Side-chain substitutions in a minibinder against a thioredoxin domain

The target was a thioredoxin domain-containing protein from Comamonadaceae, possibly a single domain of a larger protein. The site lay around its thioredoxin-like WCGVC motif and the neighbouring loops.

Target sequence: MLISNTPSSNSLLVVCLCADWCGVCREYLDRFDQVKALILADDPNARFLWIDVEDDADLLHPMDVDDFPTLLIAMGDNPHFFGPLVPQAQTLERMIRTALKATANEGLADPNLRALVGRIQTEKTDP

Starting minibinder, 76 residues: SIEEKIKAAEQYLEENKETLEILDKEAEKYQEEYRKNGATEGAKELLAKYRPVFKIMRSIYRTKKKLAKLKKLAKQ

Backbone model:
């Protein structure tokens, strides 16, 4: 029996939901990239995505994101964090390390958020 | 028609040009306050204060992006 092509339950996904017109977002990009480099050194299968809420409004529907920056951290299909973060690299790194240590039972139960993770996994996968 | 949609988007952006200038200045205030206080317990209140500003800015910037796409389609 072929088990479905779901991502590994320990596959880290980190998404920043931002807008190019927001000054905090423009400043945060370098910090996001710093954390990406740090995490990829230890976990080369981690995925870091920068999603512009204007470019990908259909992907995000029906969720409106009006808080910037907003971070989504998931392990496989299980969201573990969703919400605005202070734009410091140390804060993001700490949240990622917490998610890496979490069990599946510690994930967020929100079905809309789980559906969003699923859409991102499907539509933003590399070829 | 694509031409009618282009004209409507252009009109909307022109009508909101001065509004956007005001909102850009408001967003700069948020940026400074968030740098100072965004890691604190007041972050939720700060976000709620500026959320209405960002909703309008998002509408304007979404229209700019839609206009750019429409102009590309009209050239094909």
């Amino acid at each position: 029996m072929l088990i479905s092509n779901t991502p590994s339950s320990n596959s880290l996904l980190v998404v920043c939901l931002c807008a190019d017109w927001c000054g905090v977002c423009r400043e945060y990009l370098d910090r996001f990239d710093q954390v990406k480099a740090l995490i990829l050194a230890d976990d080369p299968n981690a995925r870091f995505l920068w999603i512009d809420v204007e470019d990908d409004a259909d992907l995000l529907h029906p969720m409106d994101v009006d808080d910037f920056p907003t971070l989504l951290i998931a392990m496989g299909d299980n969201p573990h964090f969703f919400g605005p973060l202070v734009p410091q690299a140390q804060t993001l790194e700490r949240m990622i390390r917490t998610a890496l240590k979490a069990t599946a039972n510690e994930g967020l139960a929100d079905p809309n958020l789980r559906a969003l993770v699923g859409r991102i996994q499907t539509e933003k996968t590399d070829p | 028609s694509i031409e009618e949609k282009i004209k409507a988007a252009e009109q909307y952006l022109e009508e909101n040009k001065e509004t956007l200038e005001i909102l850009d200045k408001e967003a700069e205030k948020y940026q400074e306050e968030y740098r100072k206080n965004g890691a604190t317990e007041g972050a939720k209140e700060l976000l709620a204060k500026y959320r209405p500003v960002f909703k309008i800015m998002r509408s304007i910037y979404r229209t700019k992006k839609k206009l750019a796409k429409l102009k590309k389609l009209a050239k094909q």

On the target, W21, V24 and F68 offered nonpolar surface, as did the stretch from P84 to P87. The acidic side chains of E27, E54, D55, D66 and D67 offered partners for positive charges and hydrogen-bond donors.

All structures here were computer models, and all effects on binding were predicted from them rather than measured. Each mutant was made from the running best, initially the starting design, and compared with it.

The first mutant combined L47→I and R51→M in binder helix 2, and it scored below the starting design. It moved a side-chain branch closer to the backbone and removed a positive charge. Neither design could be placed reliably on the target, so no contact explained the result.

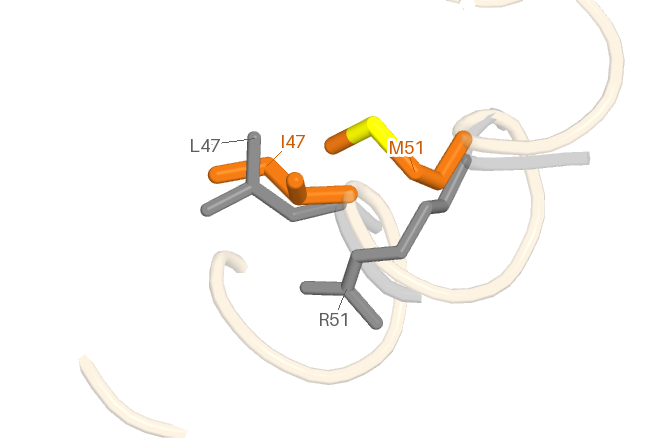
Binder L47→I and R51→M, with the old binder laid onto the new pose, old side chains gray and new ones orange; target residues, blue in close-ups, were too distant to draw here. These views use one predicted model apiece and draw its polar contacts as dashes; only those that persist from model to model count as bonds in the text.

Q31→I in helix 1, together with M57→Y in helix 2, was predicted to be deleterious. An amide became a branched hydrocarbon and a flexible chain became a ring, but with the binding geometry uncertain, neither could be singled out.

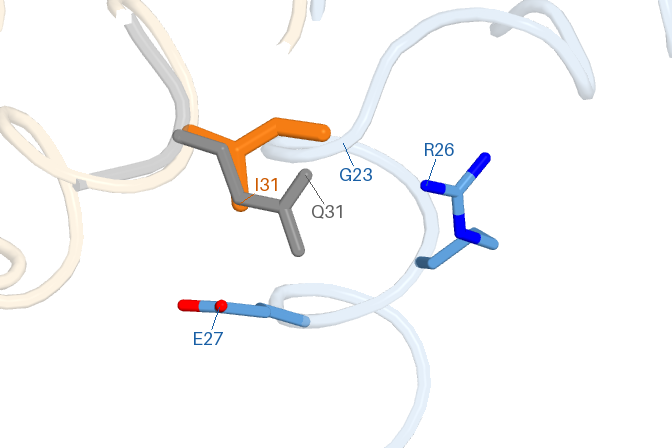
Binder Q31→I with target G23, R26 and E27, the old binder laid onto the new pose.

Predicted binding was reduced by Y61→W with R62→N. The pair enlarged an aromatic side chain and removed a charge in helix 2, and again yielded no dependable interface to interpret.

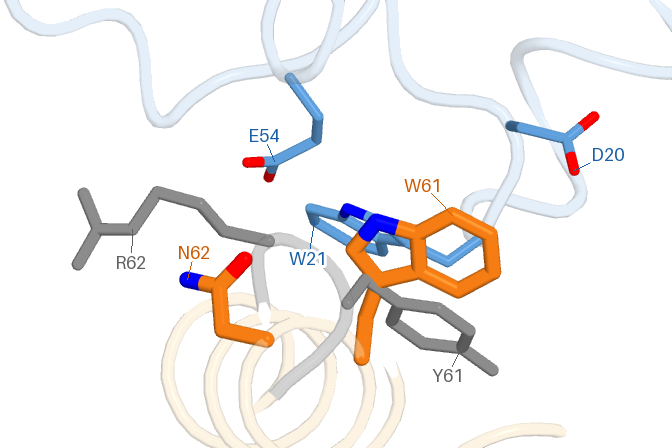
Binder Y61→W and R62→N with target D20, W21 and E54.

Q31→Y alone scored below the running best. The loss could be assigned to replacing glutamine with a bulkier aromatic residue, though not to any particular contact.

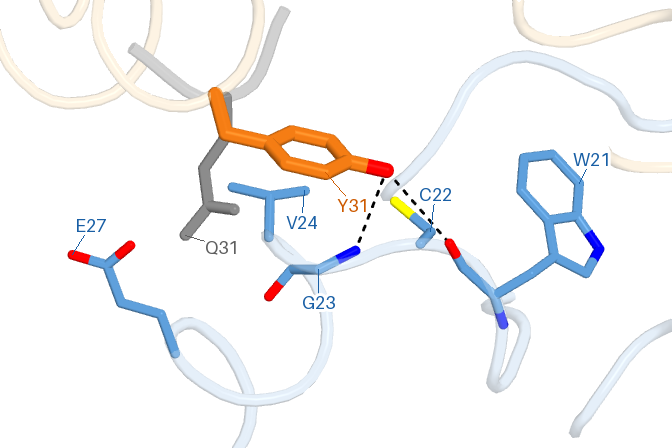
Binder Q31→Y with target W21, C22, G23, V24 and E27.

The mutant carrying Q31→R and R58→L had reduced predicted binding. Helix 1 gained a positive charge and helix 2 lost one, leaving the net charge as it was. How the binder sat on the target remained unclear.

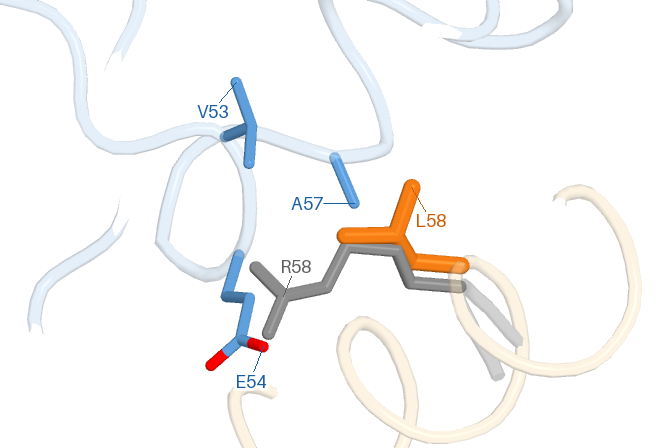
Binder R58→L with target V53, E54 and A57, the old binder laid onto the new pose.

R51→N was predicted to be deleterious. Losing a long, positive side chain could plausibly matter against an acidic site, but the models were too uncertain to show this.

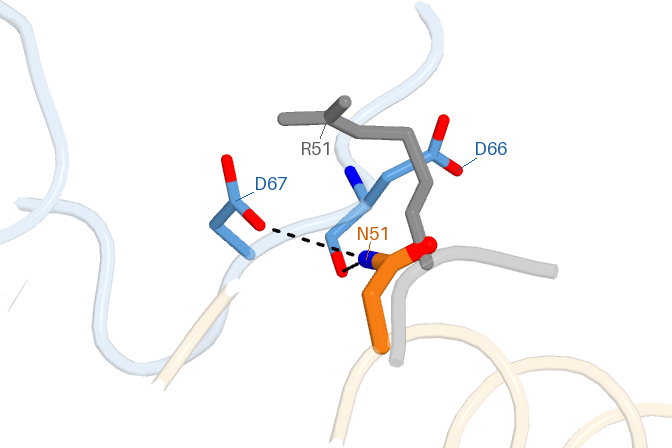
Binder R51→N with target D66 and D67.

M57→V scored below the starting design, which was still the running best. Valine's shorter reach and weaker preference for helices were possible reasons, with no trustworthy contacts to support either.

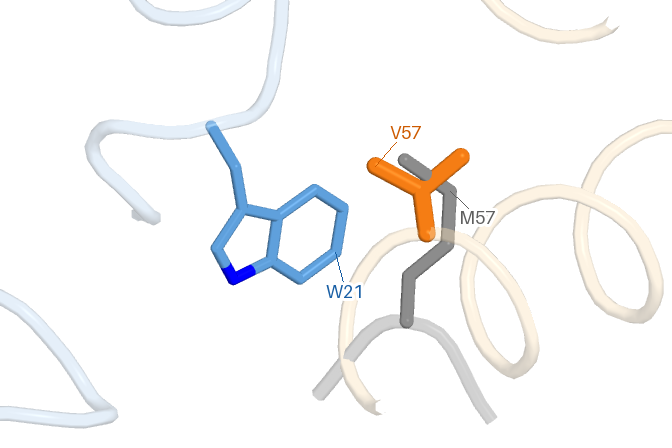
Binder M57→V with target W21.

A27→V, in helix 1, improved predicted binding. The binder now took a well-defined position, with its V27 resting against target W21. The two added methyl groups probably covered part of the indole ring that alanine could not reach, helping to settle the binder on the site. This mutant became the running best, and V27 was carried forward.

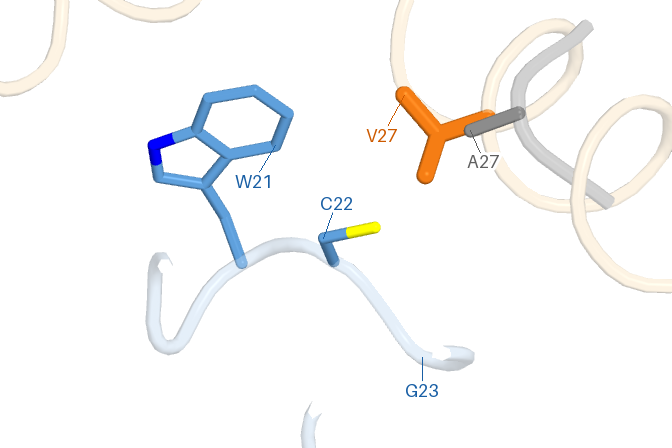
Binder A27→V with target W21, C22 and G23.

Y61→V, in helix 2, was predicted to be neutral. Valine lay against target W21 and E54 just as tyrosine had, and binder R58 gained a contact with W21. The ring and hydroxyl therefore seemed dispensable, but the running best kept Y61.

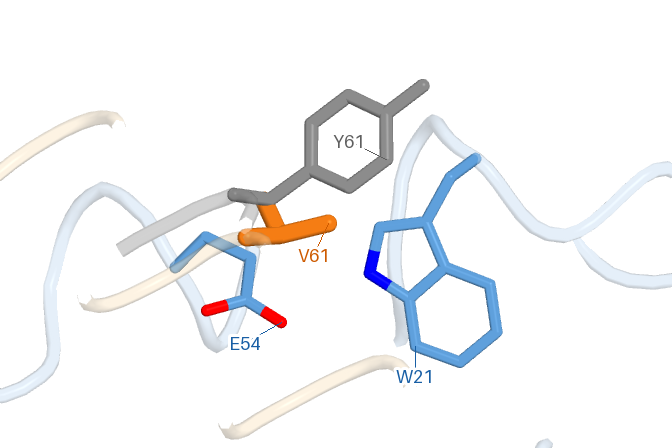
Binder Y61→V with target W21 and E54.

R51→K scored far below the running best. The arginine had lain against target D66 and formed a salt bridge with D67, whereas the lysine mutant could not be positioned reliably. Since the charge was preserved, the result suggested a need for arginine's longer reach or its flat guanidinium group, which can donate paired hydrogen bonds to a carboxylate.

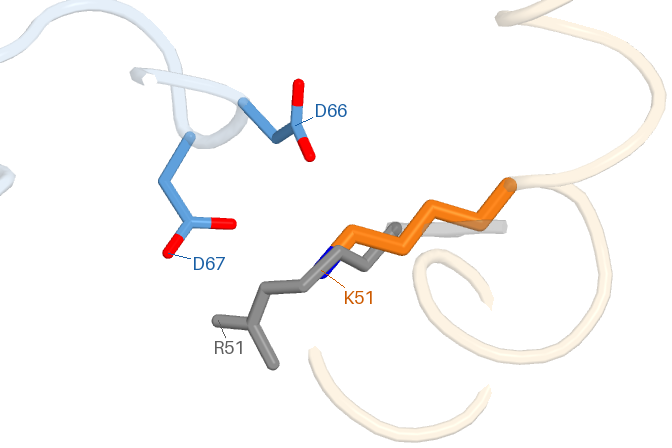
Binder R51→K with target D66 and D67.

Together, R35→Y and M57→I reduced predicted binding. Binder R35, in helix 1, had made a salt bridge with target E27, and binder M57 had leaned on target W21. The mutant had no settled placement. Losing the charge pair, crowding the tryptophan with a stiffer branched residue, or both could have been responsible.

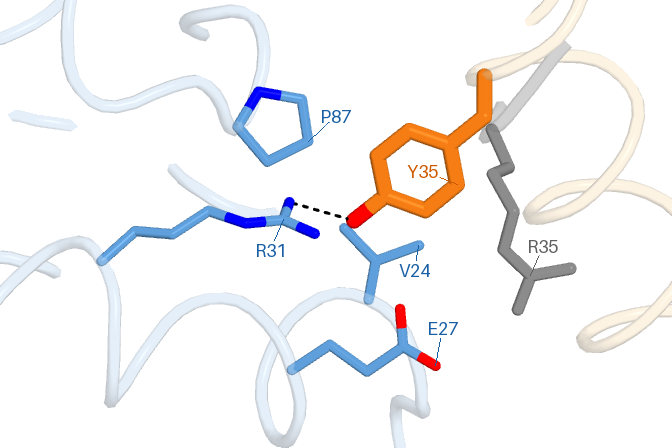
Binder R35→Y with target V24, E27, R31 and P87.

V27→G with R62→K was predicted to be deleterious, and the binding geometry became uncertain. Binder V27 had covered target W21, while binder R62 had only grazed target E54 and A57. Glycine, lacking a side chain and poorly suited to helices, was the likelier cause, although it was not tested alone.

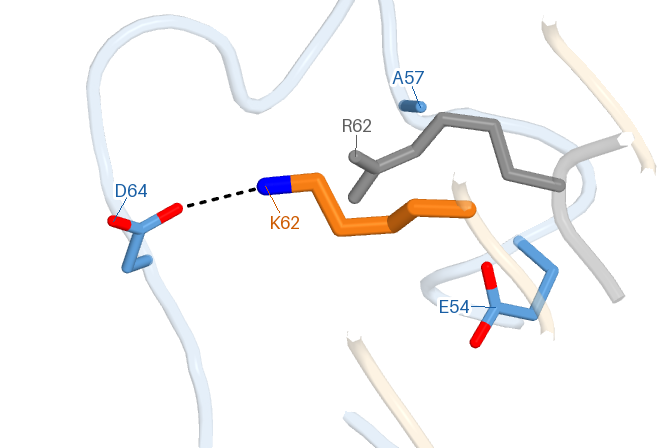
Binder R62→K with target E54, A57 and D64.

A39→V, in the binder's loop, combined with R62→L to reduce predicted binding sharply. Binder A39 had only brushed target V86 and Q88, and R62 was similarly peripheral. Such light contacts did not explain so large a loss, and the mutant gave no reliable complex to inspect.

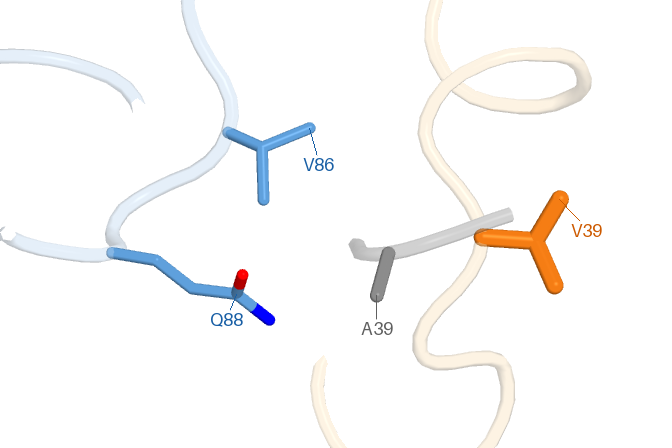
Binder A39→V with target V86 and Q88, the mutant laid onto the earlier design's pose.

R51→M, this time alone, was predicted to be strongly deleterious. Methionine kept a long, flexible chain but could not replace the salt bridge to target D67, and the binder lost its defined position. Taken with the lysine result, this suggested that neither a long chain nor a positive charge was enough to stand in for arginine.

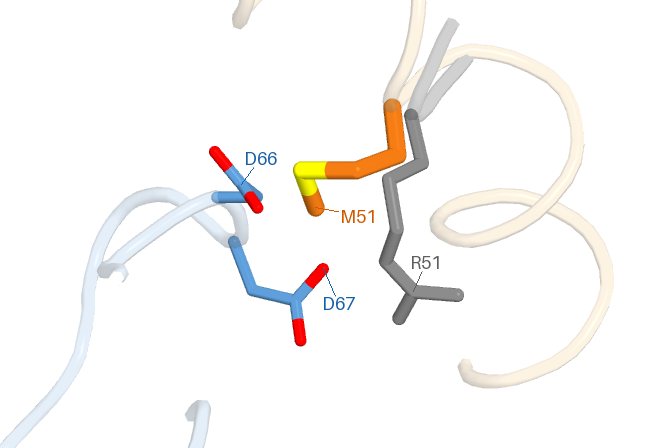
Binder R51→M with target D66 and D67, the mutant laid onto the earlier design's pose.

K65→I, in helix 2, scored far below the running best. The lysine had run alongside target E54 and paired with D55, while the mutant's placement was unresolved. A branched hydrocarbon was presumably a poor neighbour for two carboxylates, offering them neither charge nor hydrogen bonds.

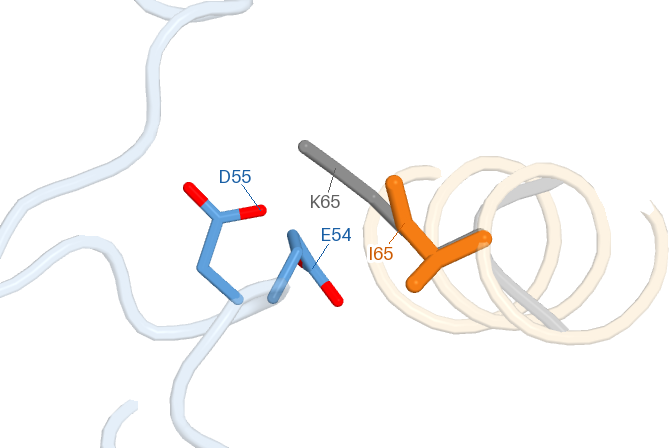
Binder K65→I with target E54 and D55, the mutant laid onto the earlier design's pose.

With Q31→E, predicted binding was reduced. The glutamine had fitted against target G23, V24 and E27 and hydrogen-bonded to E27. Glutamate had nearly the same shape but exchanged a donor for a negative charge. Repulsion from E27 was a reasonable inference, though the mutant's model was too uncertain to confirm it.

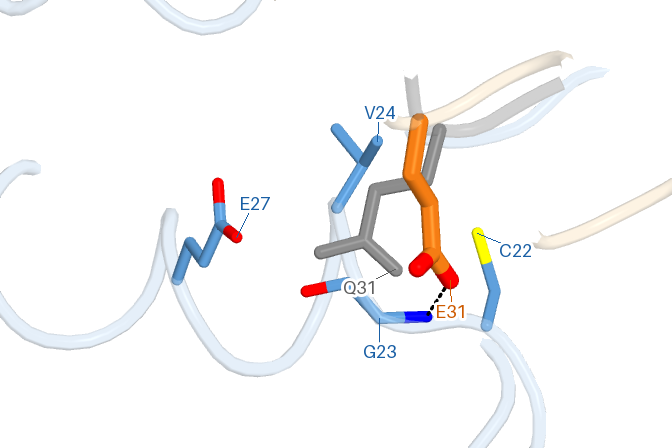
Binder Q31→E with target C22, G23, V24 and E27.

N37→V, in the binder's loop, was predicted to be strongly beneficial. The asparagine had made no consistent contact. Valine sat against target P87, and its backbone hydrogen-bonded to target Q88. Binder Y34 also gained contact with target L85, and binder T40 and A43 with target P84. A small nonpolar side chain apparently suited the proline ring and drew the surrounding segment onto this hydrophobic stretch. The running best now carried V27 and V37.

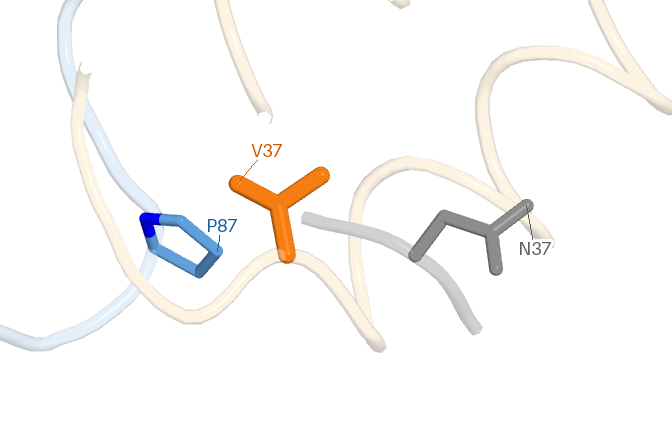
Binder N37→V with target P87.

F54→H and K65→H, both in helix 2, together scored above the running best. Binder F54 had contacted target W21, D66 and F68. Histidine stayed against the two aromatic residues and hydrogen-bonded to the D66 backbone. Binder H65 only skimmed target E54 and D55, giving up lysine's salt bridge.

Elsewhere, binder Q31 gained packing against target E27, and binder V37 against target V86. Binder R35 lost its packing against E27, though a salt bridge linked them, and binder T40 and A43 lost theirs against target P84. A ring able both to pack and to hydrogen-bond may have explained the gain, but neither histidine was tested alone. Both were kept.

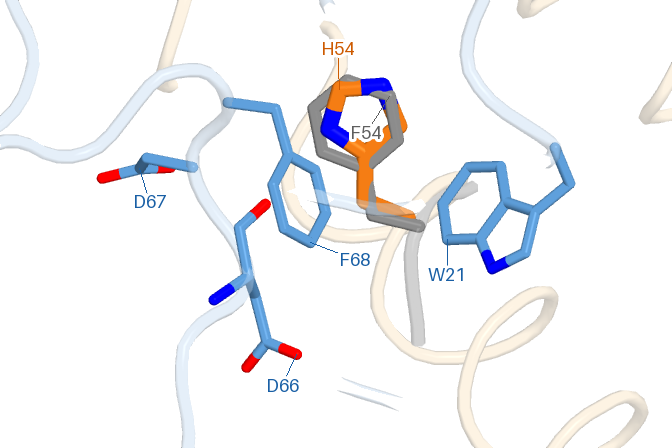
Binder F54→H with target W21, D66, D67 and F68.

That mutant was the best overall. It carried A27→V, N37→V, F54→H and K65→H, scored far above the starting design, and had a confidently modelled interface.

Final sequence: SIEEKIKAAEQYLEENKETLEILDKEVEKYQEEYRKVGATEGAKELLAKYRPVHKIMRSIYRTKHKLAKLKKLAKQ

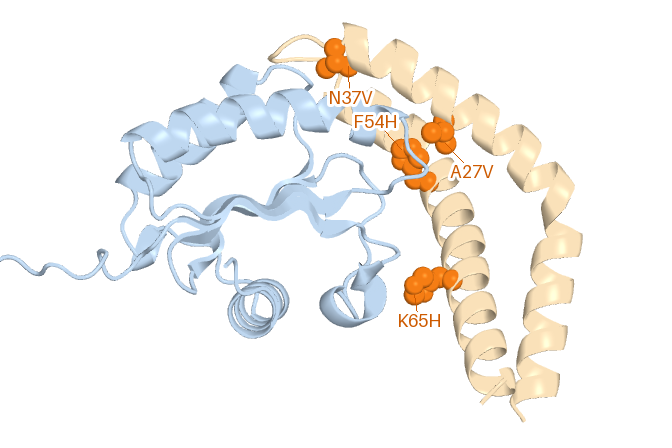
The final complex, with the target pale blue, the binder pale orange and the side chains that differed from the start as orange spheres.

The predictions favored nonpolar cover for two parts of this target. Target W21 was surrounded by binder V27, H54, M57 and Y61, while the stretch from P84 to P87 was met by binder Y34, V37 and L47. Valine at binder positions 27 and 37 gave the only gains traceable to single substitutions, and position 61 accepted either tyrosine or valine. Binder Y30, Y34, H54 and R58 combined packing with hydrogen bonds to the target backbone, suggesting a preference there for residues able to do both.

Against the acidic residues, the predictions favored positive or hydrogen-bonding partners: binder R51 for target D67, Q31 and R35 for target E27, K55 for target D66, and R58 for target E54. Binder position 51 called for arginine over every alternative tried, even lysine. Position 65 appeared to need a polar side chain more than a salt bridge, since histidine was accepted there alongside H54. The substitutions to avoid, on the evidence of single mutants, were any of those tried for R51, isoleucine at 65, glutamate or tyrosine at 31, and valine at 57.